# A minibinder against a helical patch of a Streptomycetaceae STAS domain protein

An arginine projecting from a helix, next to a patch of leucine and isoleucine side chains, was the most distinctive residue of the site examined here. The target was a STAS domain-containing protein from Streptomycetaceae, and its partner was a 73-residue minibinder. All structures and effects on binding were computed, not measured.

Target sequence: MISQSVSVTGRCGACGGVLTRNAGQRIDQDEVRWDAETTCGSCPATTRAGSHEPPTPTPEEIRQLLLQEHGPAHLTLTDGTANLISVTRALSRAHGLSLGEARTLSAELRTTGLTGTLVEMEHLATTLRARDVPVTVTPTHPA

Starting binder sequence: SPAAARRRRARRTPEFQRALRAFERSSSREPLMRGVRTDFELFGVLADFFERIPGFPIDTQFELLEYLAEGLN

In silico complex, binder last:
């Protein structure tokens, strides 16, 4: 299972103790899912949130925490000569995009590549490879 | 080839034929005839067209794109 998590600390508003927030993304049942849990080390307060059915987009705050902790992943075409129409069609199907939206995204993929969390990029890569678009995911911190 | 046969069958559907006829009557055809030379530019023309004339399934849009792209090469 492909996943990333991050832990950050703060102060509990109720008791002044140490709050710990654990947040993560994962690929589960071919979907990007997220979860977060905040616990206080001094009182019984616990807050949980996460993806439900249908899966919801990962909150931007959590995405940014993951990106800060792990760095982005970069998705590129393995074969730079891949047919533009085939790539764009695969992107349209992967995200339910209009022709125009898919065109914009395919232009990015072919020039600079796409960027996001490792989980997001690996999920998109799996979808593209299933449609015969060979892609490479490169994490910021190789090996 | 199986891929070519599939494309030919898709292009005989009423949905494809309706899309092709609508495009041929539209102002979007003129840029294709005079300025478009690449698949990416053709994408732009068709993206604009299908935003103006909704109701075509996404697969039909891609079939028209593939059909017209063959005419560029």
């Amino acid at each position: 299972m492909i996943s990333q998590s991050v832990s950050v600390t703060g102060r509990c508003g109720a008791c002044g103790g140490v709050l710990t927030r654990n947040a993560g993304q994962r690929i589960d049942q071919d979907e990007v899912r997220w979860d977060a849990e905040t616990t206080c080390g001094s009182c019984p307060a616990t807050t949980r949130a996460g993806s439900h059915e249908p899966p919801t987009p990962t909150p931007e705050e959590i995405r940014q925490l993951l990106l800060q902790e792990h760095g982005p992943a970069h998705l590129t075409l393995t074969d730079g000569t891949a047919n533009l129409i085939s790539v764009t069609r695969a992107l349209s199907r992967a995200h339910g995009l209009s022709l125009g939206e898919a065109r914009t995204l395919s232009a990015e993929l072919r020039t600079t590549g796409l960027t996001g969390t490792l989980v997001e990029m690996e999920h998109l890569a799996t979808t593209l490879r299933a449609r015969d678009v060979p892609v490479t995911v490169t994490p910021t911190h190789p090996a | 080839s199986p891929a070519a046969a599939r494309r030919r069958r898709a292009r005989r559907t009423p949905e494809f034929q309706r899309a092709l006829r609508a495009f041929e009557r539209s102002s979007s055809r003129e840029p294709l005839m005079r300025g478009v030379r690449t698949d990416f530019e053709l994408f732009g023309v068709l993206a604009d067209f299908f935003e103006r004339i909704p109701g075509f399934p996404i697969d039909t849009q891609f079939e028209l794109l593939e059909y017209l792209a063959e005419g560029l090469n």

In the starting complex, that arginine, target Arg89, formed salt bridges with acidic residues on binder helix 4. Binder helix 3 lay against target Leu84, Ile85, Thr88, Leu99, Arg103 and Ala107. Each design carried one swap in the binder and was compared with the template, meaning the best design up to that point. The starting binder was the first template.

## Helix 4 beside target Arg89

The first design, p.Asp59Tyr, replaced an aspartate that formed salt bridges with target Arg89 and Arg93. After the swap, the binder was predicted to hold the target more loosely than the template did. The tyrosine only grazed the two arginines, and its neutral ring probably could not make up for the lost charge pairing.

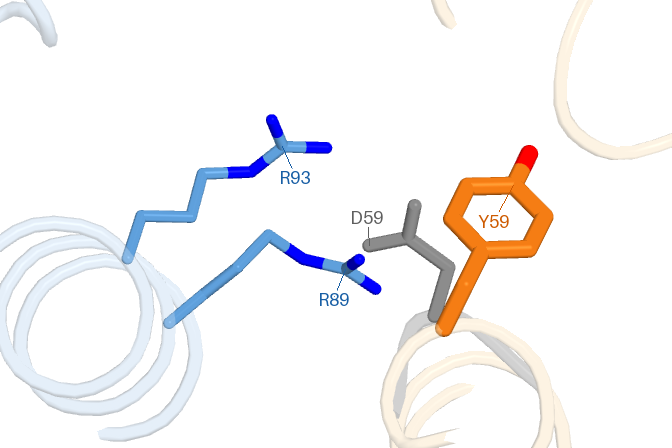
The p.Asp59Tyr swap, with the old side chain in gray, the new one in orange, and target Arg89 and Arg93 in blue. Only one of the repeated predictions is pictured each time, with dashes for its possible hydrogen bonds; the text counts only contacts that most of the models share.

In p.Asp59Val, the same arginine-paired aspartate became a small, branched hydrophobic residue. Introduced into the binder, this swap lowered the predicted affinity. Valine made no stable contact with the target, which again suggested that this basic edge of the site suited a carboxylate.

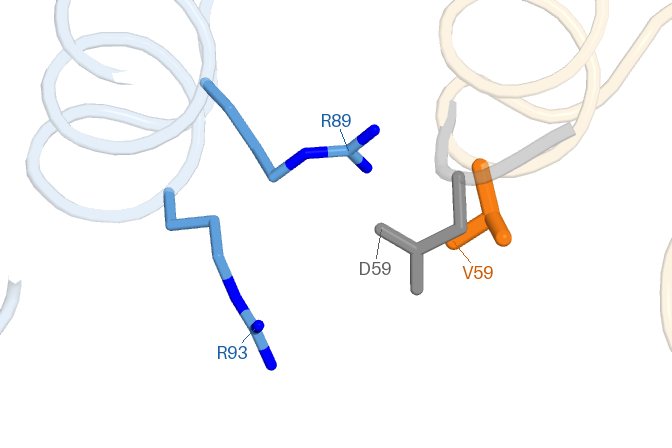
The p.Asp59Val swap beside target Arg89 and Arg93.

The p.Phe62Met swap changed a ring that rested against target Thr88, Arg89, Ser92 and Leu99. The modelled interaction lost strength against the template. Methionine reached Thr88 and Arg89 but not Ser92 or Leu99. Elsewhere, binder Ile58 met target Ser92, and binder Phe43 parted from target Ile85. A narrow, flexible chain apparently filled this space less completely than a flat ring.

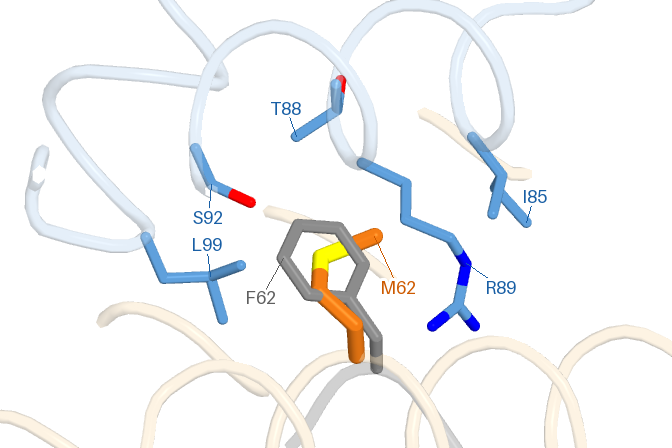
The p.Phe62Met swap among target Ile85, Thr88, Arg89, Ser92 and Leu99.

With p.Asp59Ile, isoleucine took the place of the aspartate bridging target Arg89 and Arg93. The binder was expected to grip the target far more loosely than the template did, and it could not be placed with confidence. Loss of the charge probably contributed, but no contacts were available to explain why isoleucine fared worse than valine.

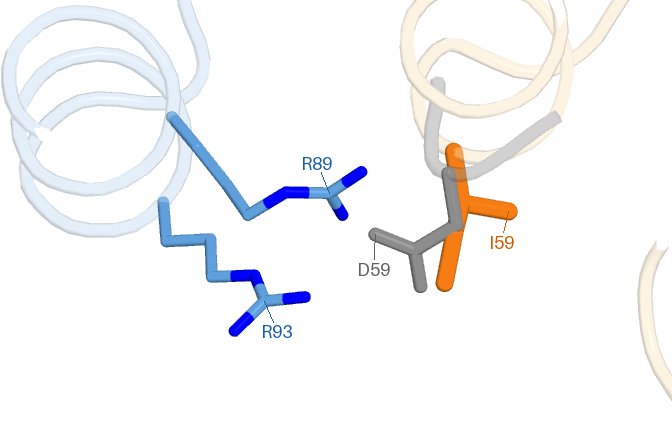
The p.Asp59Ile swap with target Arg89 and Arg93.

The p.Phe62Gly design removed the side chain lying against target Thr88, Arg89, Ser92 and Leu99. It gave a computed affinity that was severely compromised, and no reliable binding arrangement emerged. Glycine presumably left the ring's space empty, and its flexibility may also have destabilized helix 4.

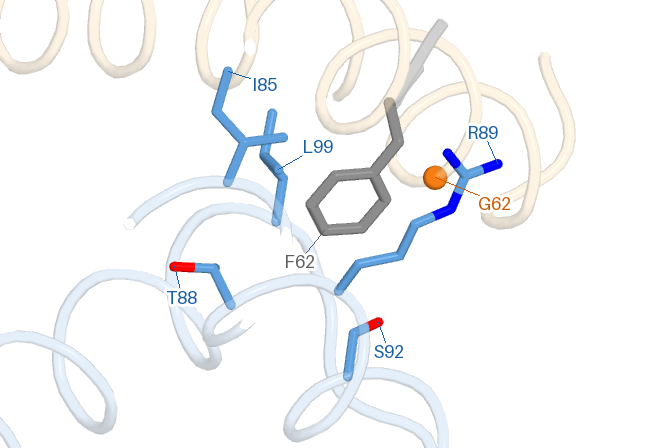
The p.Phe62Gly variant laid onto the template's pose, with target Ile85, Thr88, Arg89, Ser92 and Leu99.

## Helix 3 along target Leu84, Leu99 and Arg103

The p.Phe43Arg swap put a charged residue where a ring had touched target Leu84, Ile85, Thr88, Leu99 and Arg103. The predicted interaction kept roughly the strength of the template. Arginine retained all these partners except Leu99 and formed hydrogen bonds to target Thr88 and Ser106. Binder Phe40 lost contact with target Leu84, as did binder Glu66 with target Ile85. The new hydrogen bonds may have offset the lost packing, and the template stayed unchanged.

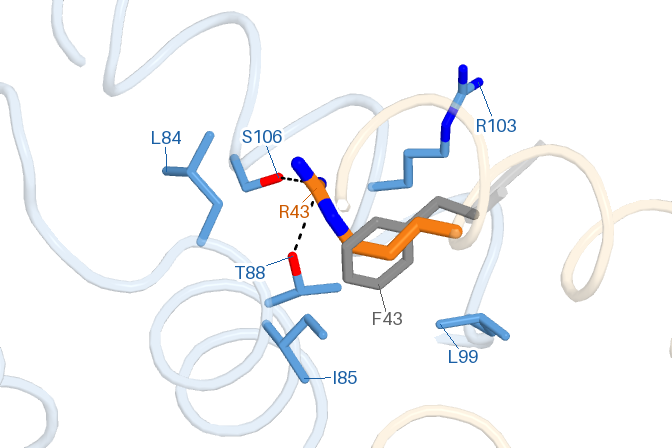
The p.Phe43Arg swap among target Leu84, Ile85, Thr88, Leu99, Arg103 and Ser106.

In p.Leu46Phe, a leucine that only brushed target Leu99 was enlarged. After this swap, the modelled binder held on about as tightly as the template. The ring likewise only skimmed Leu99, while contact with target Leu84 passed from binder Phe40 to binder Asp39. Position 46 seemed too peripheral for the extra bulk to matter.

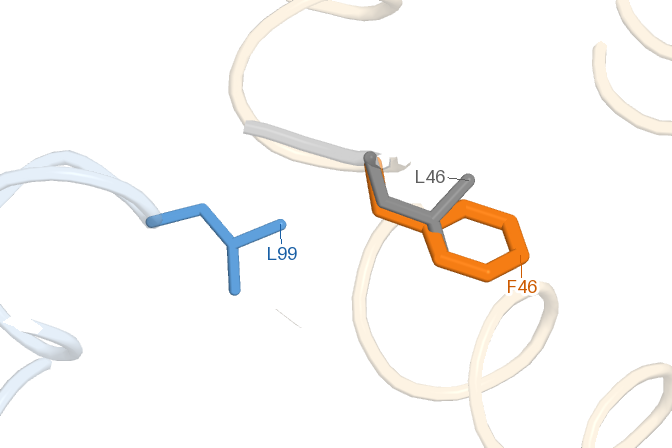
The p.Leu46Phe swap near target Leu99.

The p.Phe40Met design altered a residue that lay against target Leu84, Arg103 and Ala107 and shared a backbone hydrogen bond with Arg103. The predicted affinity was essentially conserved. Methionine gave up Ala107 but kept the other contacts, including the hydrogen bond, so an aromatic ring appeared dispensable here.

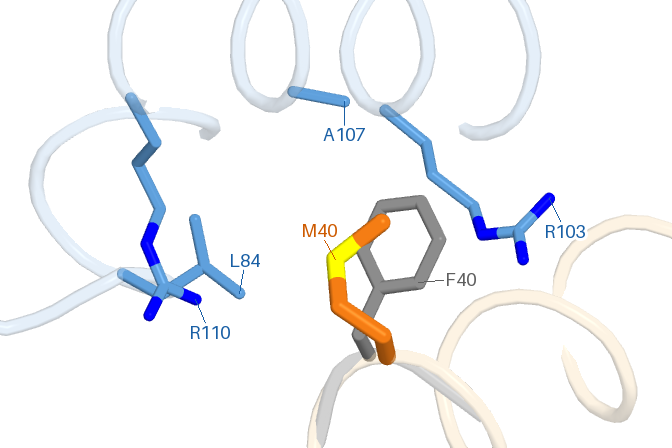
The p.Phe40Met swap with target Leu84, Arg103, Ala107 and Arg110.

## Helix 4 over target Ile85 and Thr88

The p.Phe62Gln swap placed a polar amide where the ring had met target Thr88, Arg89, Ser92 and Leu99. The computed interaction lost much of its strength against the template, and the binder's position became uncertain. Glutamine probably lacked both the breadth and the nonpolar surface needed to cover this patch.

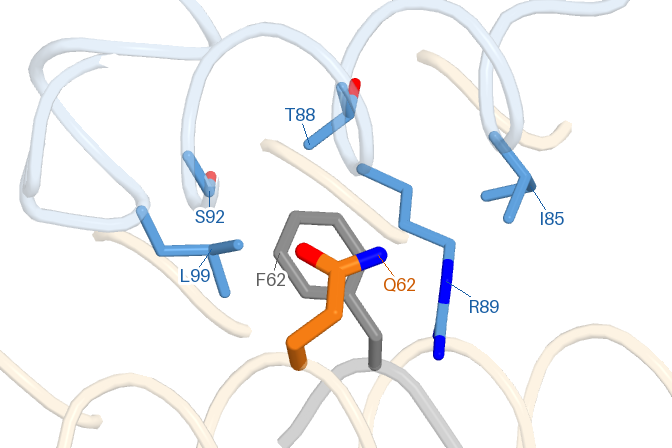
The p.Phe62Gln swap among target Ile85, Thr88, Arg89, Ser92 and Leu99.

In p.Leu65Glu, an acid replaced a leucine that leaned on target Ile85. The resulting binder was predicted to hold the target far more loosely than the template did. No dependable complex was obtained. One plausible cause was the cost of stripping water from a carboxylate beside a hydrophobic isoleucine.

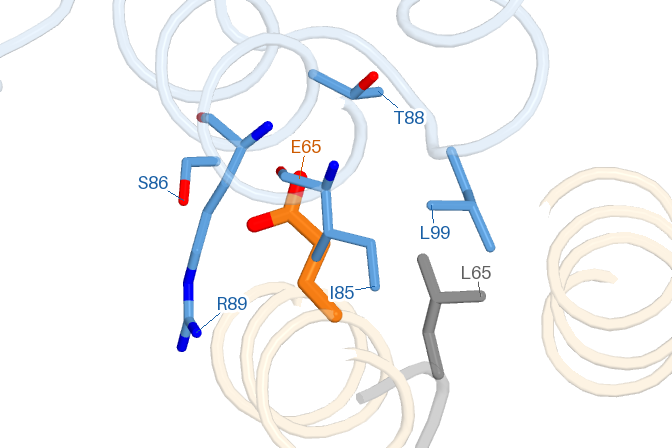
The p.Leu65Glu variant laid onto the template's pose, with target Ile85, Ser86, Thr88, Arg89 and Leu99.

The p.Leu65Ala swap trimmed the same neighbor of target Ile85 to a methyl group. It gave an improved predicted affinity, and this design became the template. Alanine had no persistent target contact, and binder Phe43 no longer touched target Leu99, so the contacts did not explain the gain. A small, uncharged, helix-favoring residue may have eased crowding near Ile85.

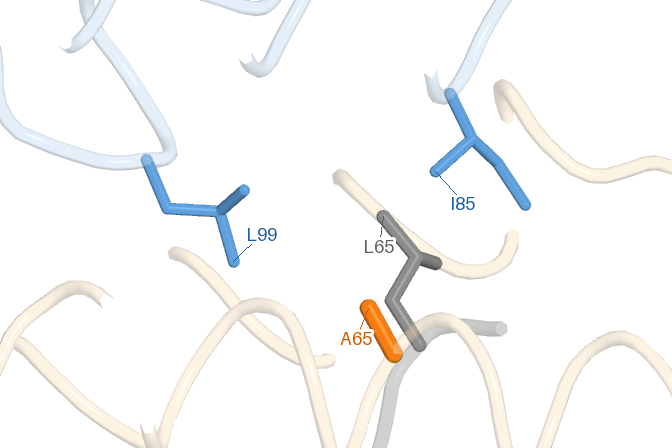
The p.Leu65Ala swap with target Ile85 and Leu99.

## The center of the interface, between target Thr88 and Leu99

On the template carrying Ala65, p.Phe43Leu replaced a ring that touched target Leu84, Ile85, Thr88 and Arg103. The modelled interaction gained strength, and the swap was carried forward alongside p.Leu65Ala. Leucine kept those partners and restored contact with target Leu99. Binder Asp39 also reached target Leu84, and binder Ala65 reached target Ile85. The smaller hydrophobic side chain probably let both helices settle more closely on the target.

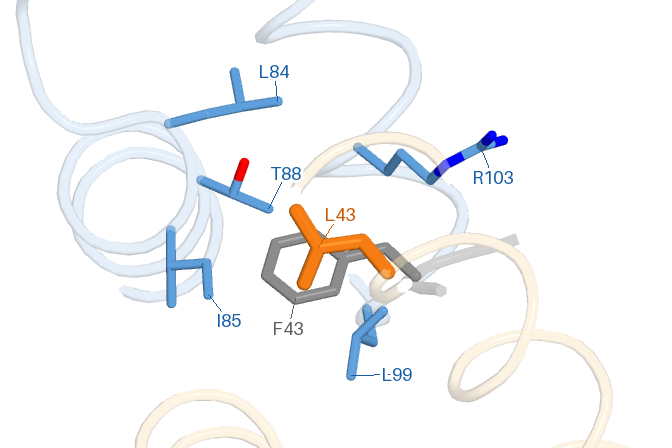
The p.Phe43Leu swap among target Leu84, Ile85, Thr88, Leu99 and Arg103.

The p.Phe62Asp design put a short acid in place of the ring covering target Thr88, Arg89, Ser92 and Leu99. The binder's predicted hold was far looser than the template's, and its placement was unreliable. Any attraction to the nearby target arginines evidently could not replace the ring's packing, in keeping with the other swaps at this position.

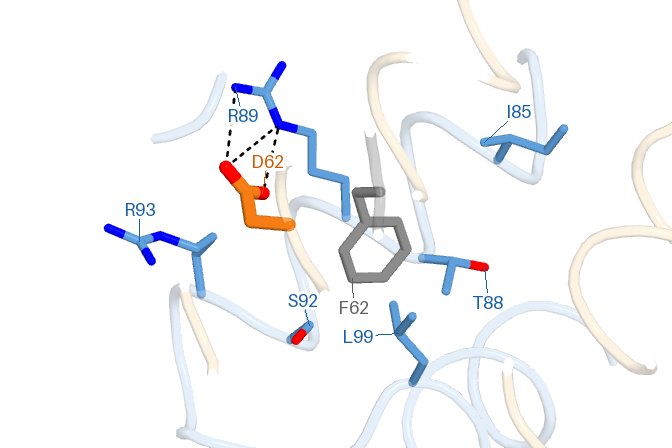
The p.Phe62Asp swap with target Ile85, Thr88, Arg89, Ser92, Arg93 and Leu99.

In p.Leu43Lys, lysine replaced the leucine nestled among target Leu84, Ile85, Thr88, Leu99 and Arg103. This swap sharply reduced the computed affinity and left no trustworthy pose. Burying a positive charge near Arg103 was probably costly. Arginine had been tolerated here, perhaps because its broader head group found hydrogen bonds, although it had been compared with an earlier template.

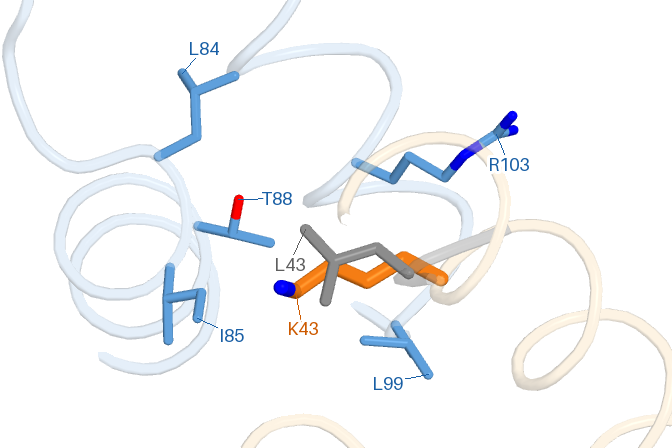
The p.Leu43Lys swap among target Leu84, Ile85, Thr88, Leu99 and Arg103.

## The rim near target Leu84 and Arg103

The p.Asp39Thr swap changed an aspartate lying against target Leu84 and Ile85. The predicted interaction stayed about as strong as the template's. Threonine kept both partners, suggesting that the charge mattered little. Binder Ala47 gained contact with target Leu99, and binder Glu66 took over from binder Ala65 against target Ile85. The swap was not retained.

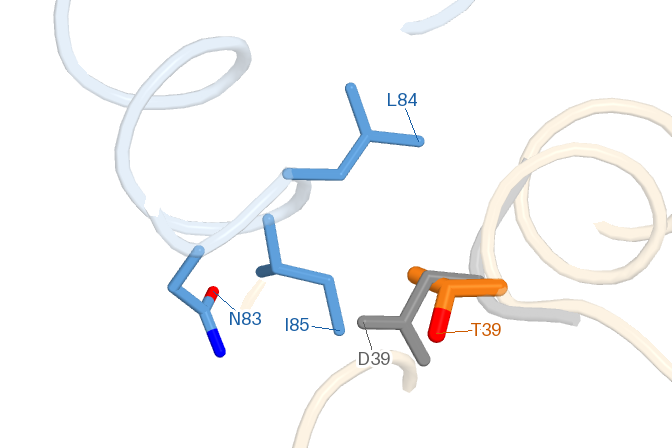
The p.Asp39Thr swap beside target Asn83, Leu84 and Ile85.

With p.Phe40Asp, an acid replaced the residue that touched target Leu84, Arg103 and Ala107 and had a backbone hydrogen bond to Arg103. The binder was expected to hold on about as tightly as the template. Aspartate kept Leu84 and the hydrogen bond, and it traded the remaining packing for a salt bridge with Arg103, apparently an even exchange.

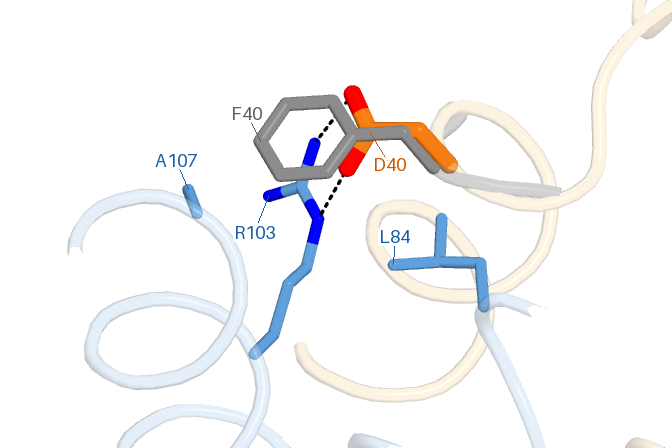
The p.Phe40Asp swap with target Leu84, Arg103 and Ala107.

The p.Phe40Glu design placed a longer acid at the same spot, where the ring had met target Leu84, Arg103 and Ala107. The modelled affinity was broadly conserved. Glutamate touched only Leu84, and binder Leu43 lost target Leu99. The contacts did not explain why these losses carried no clear cost, but position 40 seemed to contribute little through any particular side chain. Phe40 stayed in the template.

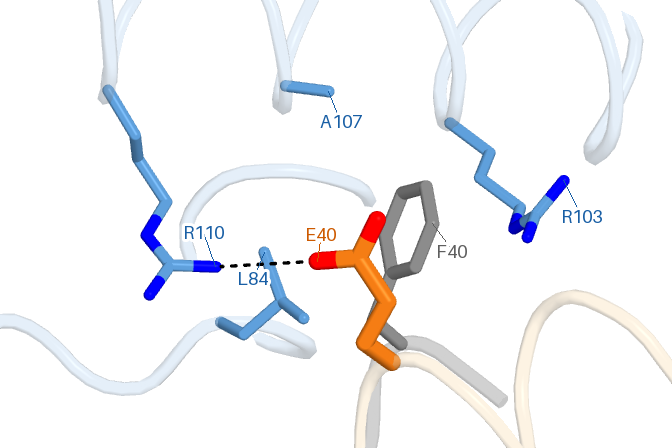
The p.Phe40Glu swap with target Leu84, Arg103, Ala107 and Arg110.

## The flanks of target Arg89 and Leu99

The p.Glu63Leu swap removed a glutamate that formed a salt bridge with target Arg89. The computed interaction kept approximately the template's strength. Leucine found no lasting partner, and binder Asp59 also lost its bridge to Arg89, while binder Ala47 gained contact with target Leu99. Binder Glu66 may have supplied enough charge pairing with Arg89. The template kept Glu63.

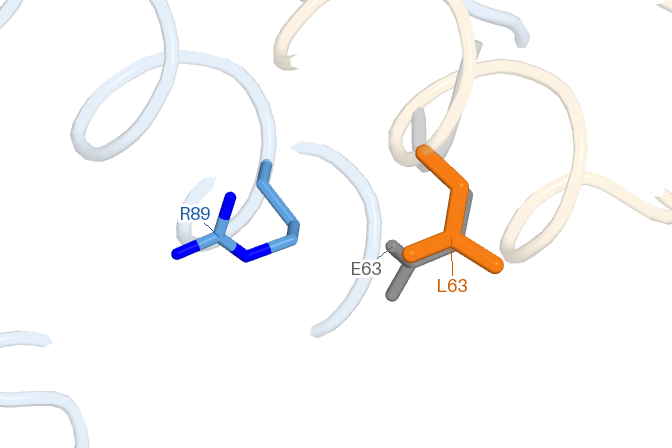
The p.Glu63Leu swap beside target Arg89.

In p.Phe50Trp, a ring at the very edge of contact with target Leu99 was enlarged. After the swap, the binder was predicted to hold the target about as tightly as the template did. Tryptophan also made only glancing contact, although binder Leu46 now rested against Leu99. Position 50 probably lay too far out to benefit, and the swap was not kept.

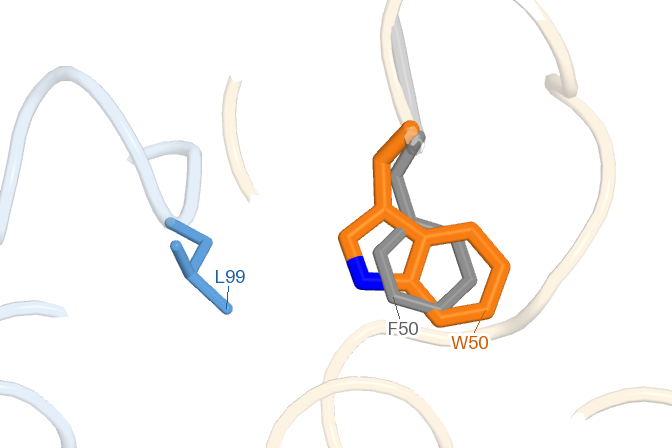
The p.Phe50Trp swap near target Leu99.

## The interface as a whole

The best design overall was p.Phe43Leu + p.Leu65Ala. It ranked far above the starting binder in predicted binding, and its interface was modelled with confidence.

Final binder sequence: SPAAARRRRARRTPEFQRALRAFERSSSREPLMRGVRTDFELLGVLADFFERIPGFPIDTQFELAEYLAEGLN

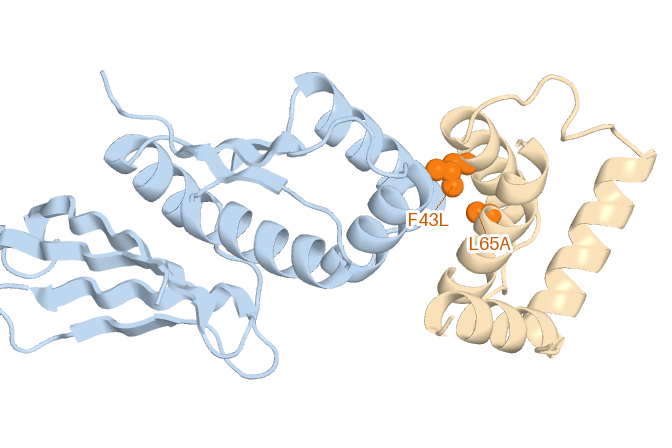
The whole final complex, with the target in pale blue, the binder in pale orange, and the side chains of p.Phe43Leu + p.Leu65Ala as orange spheres.

The predictions favored a closely fitted hydrophobic center with an acidic border. Binder position 62 called for phenylalanine, spread across target Thr88, Arg89, Ser92 and Leu99. Position 43 did best with leucine among target Leu84, Ile85, Thr88, Leu99 and Arg103, and position 65 with alanine beside target Ile85. At these last two positions, fit appeared to count for more than size.

On the border, the predictions favored aspartate at binder position 59, facing target Arg89 and Arg93. Its salt bridges may not have been the whole reason, since the Arg93 bridge was absent from the final design and the Arg89 bridge lapsed in one variant without clear cost. Binder positions 39, 40, 46, 50 and 63 accepted the swaps tried but gained nothing from them. The choices to avoid, by these predictions, were non-aromatic replacements at 62, tyrosine or branched hydrophobic residues at 59, lysine at 43 and glutamate at 65.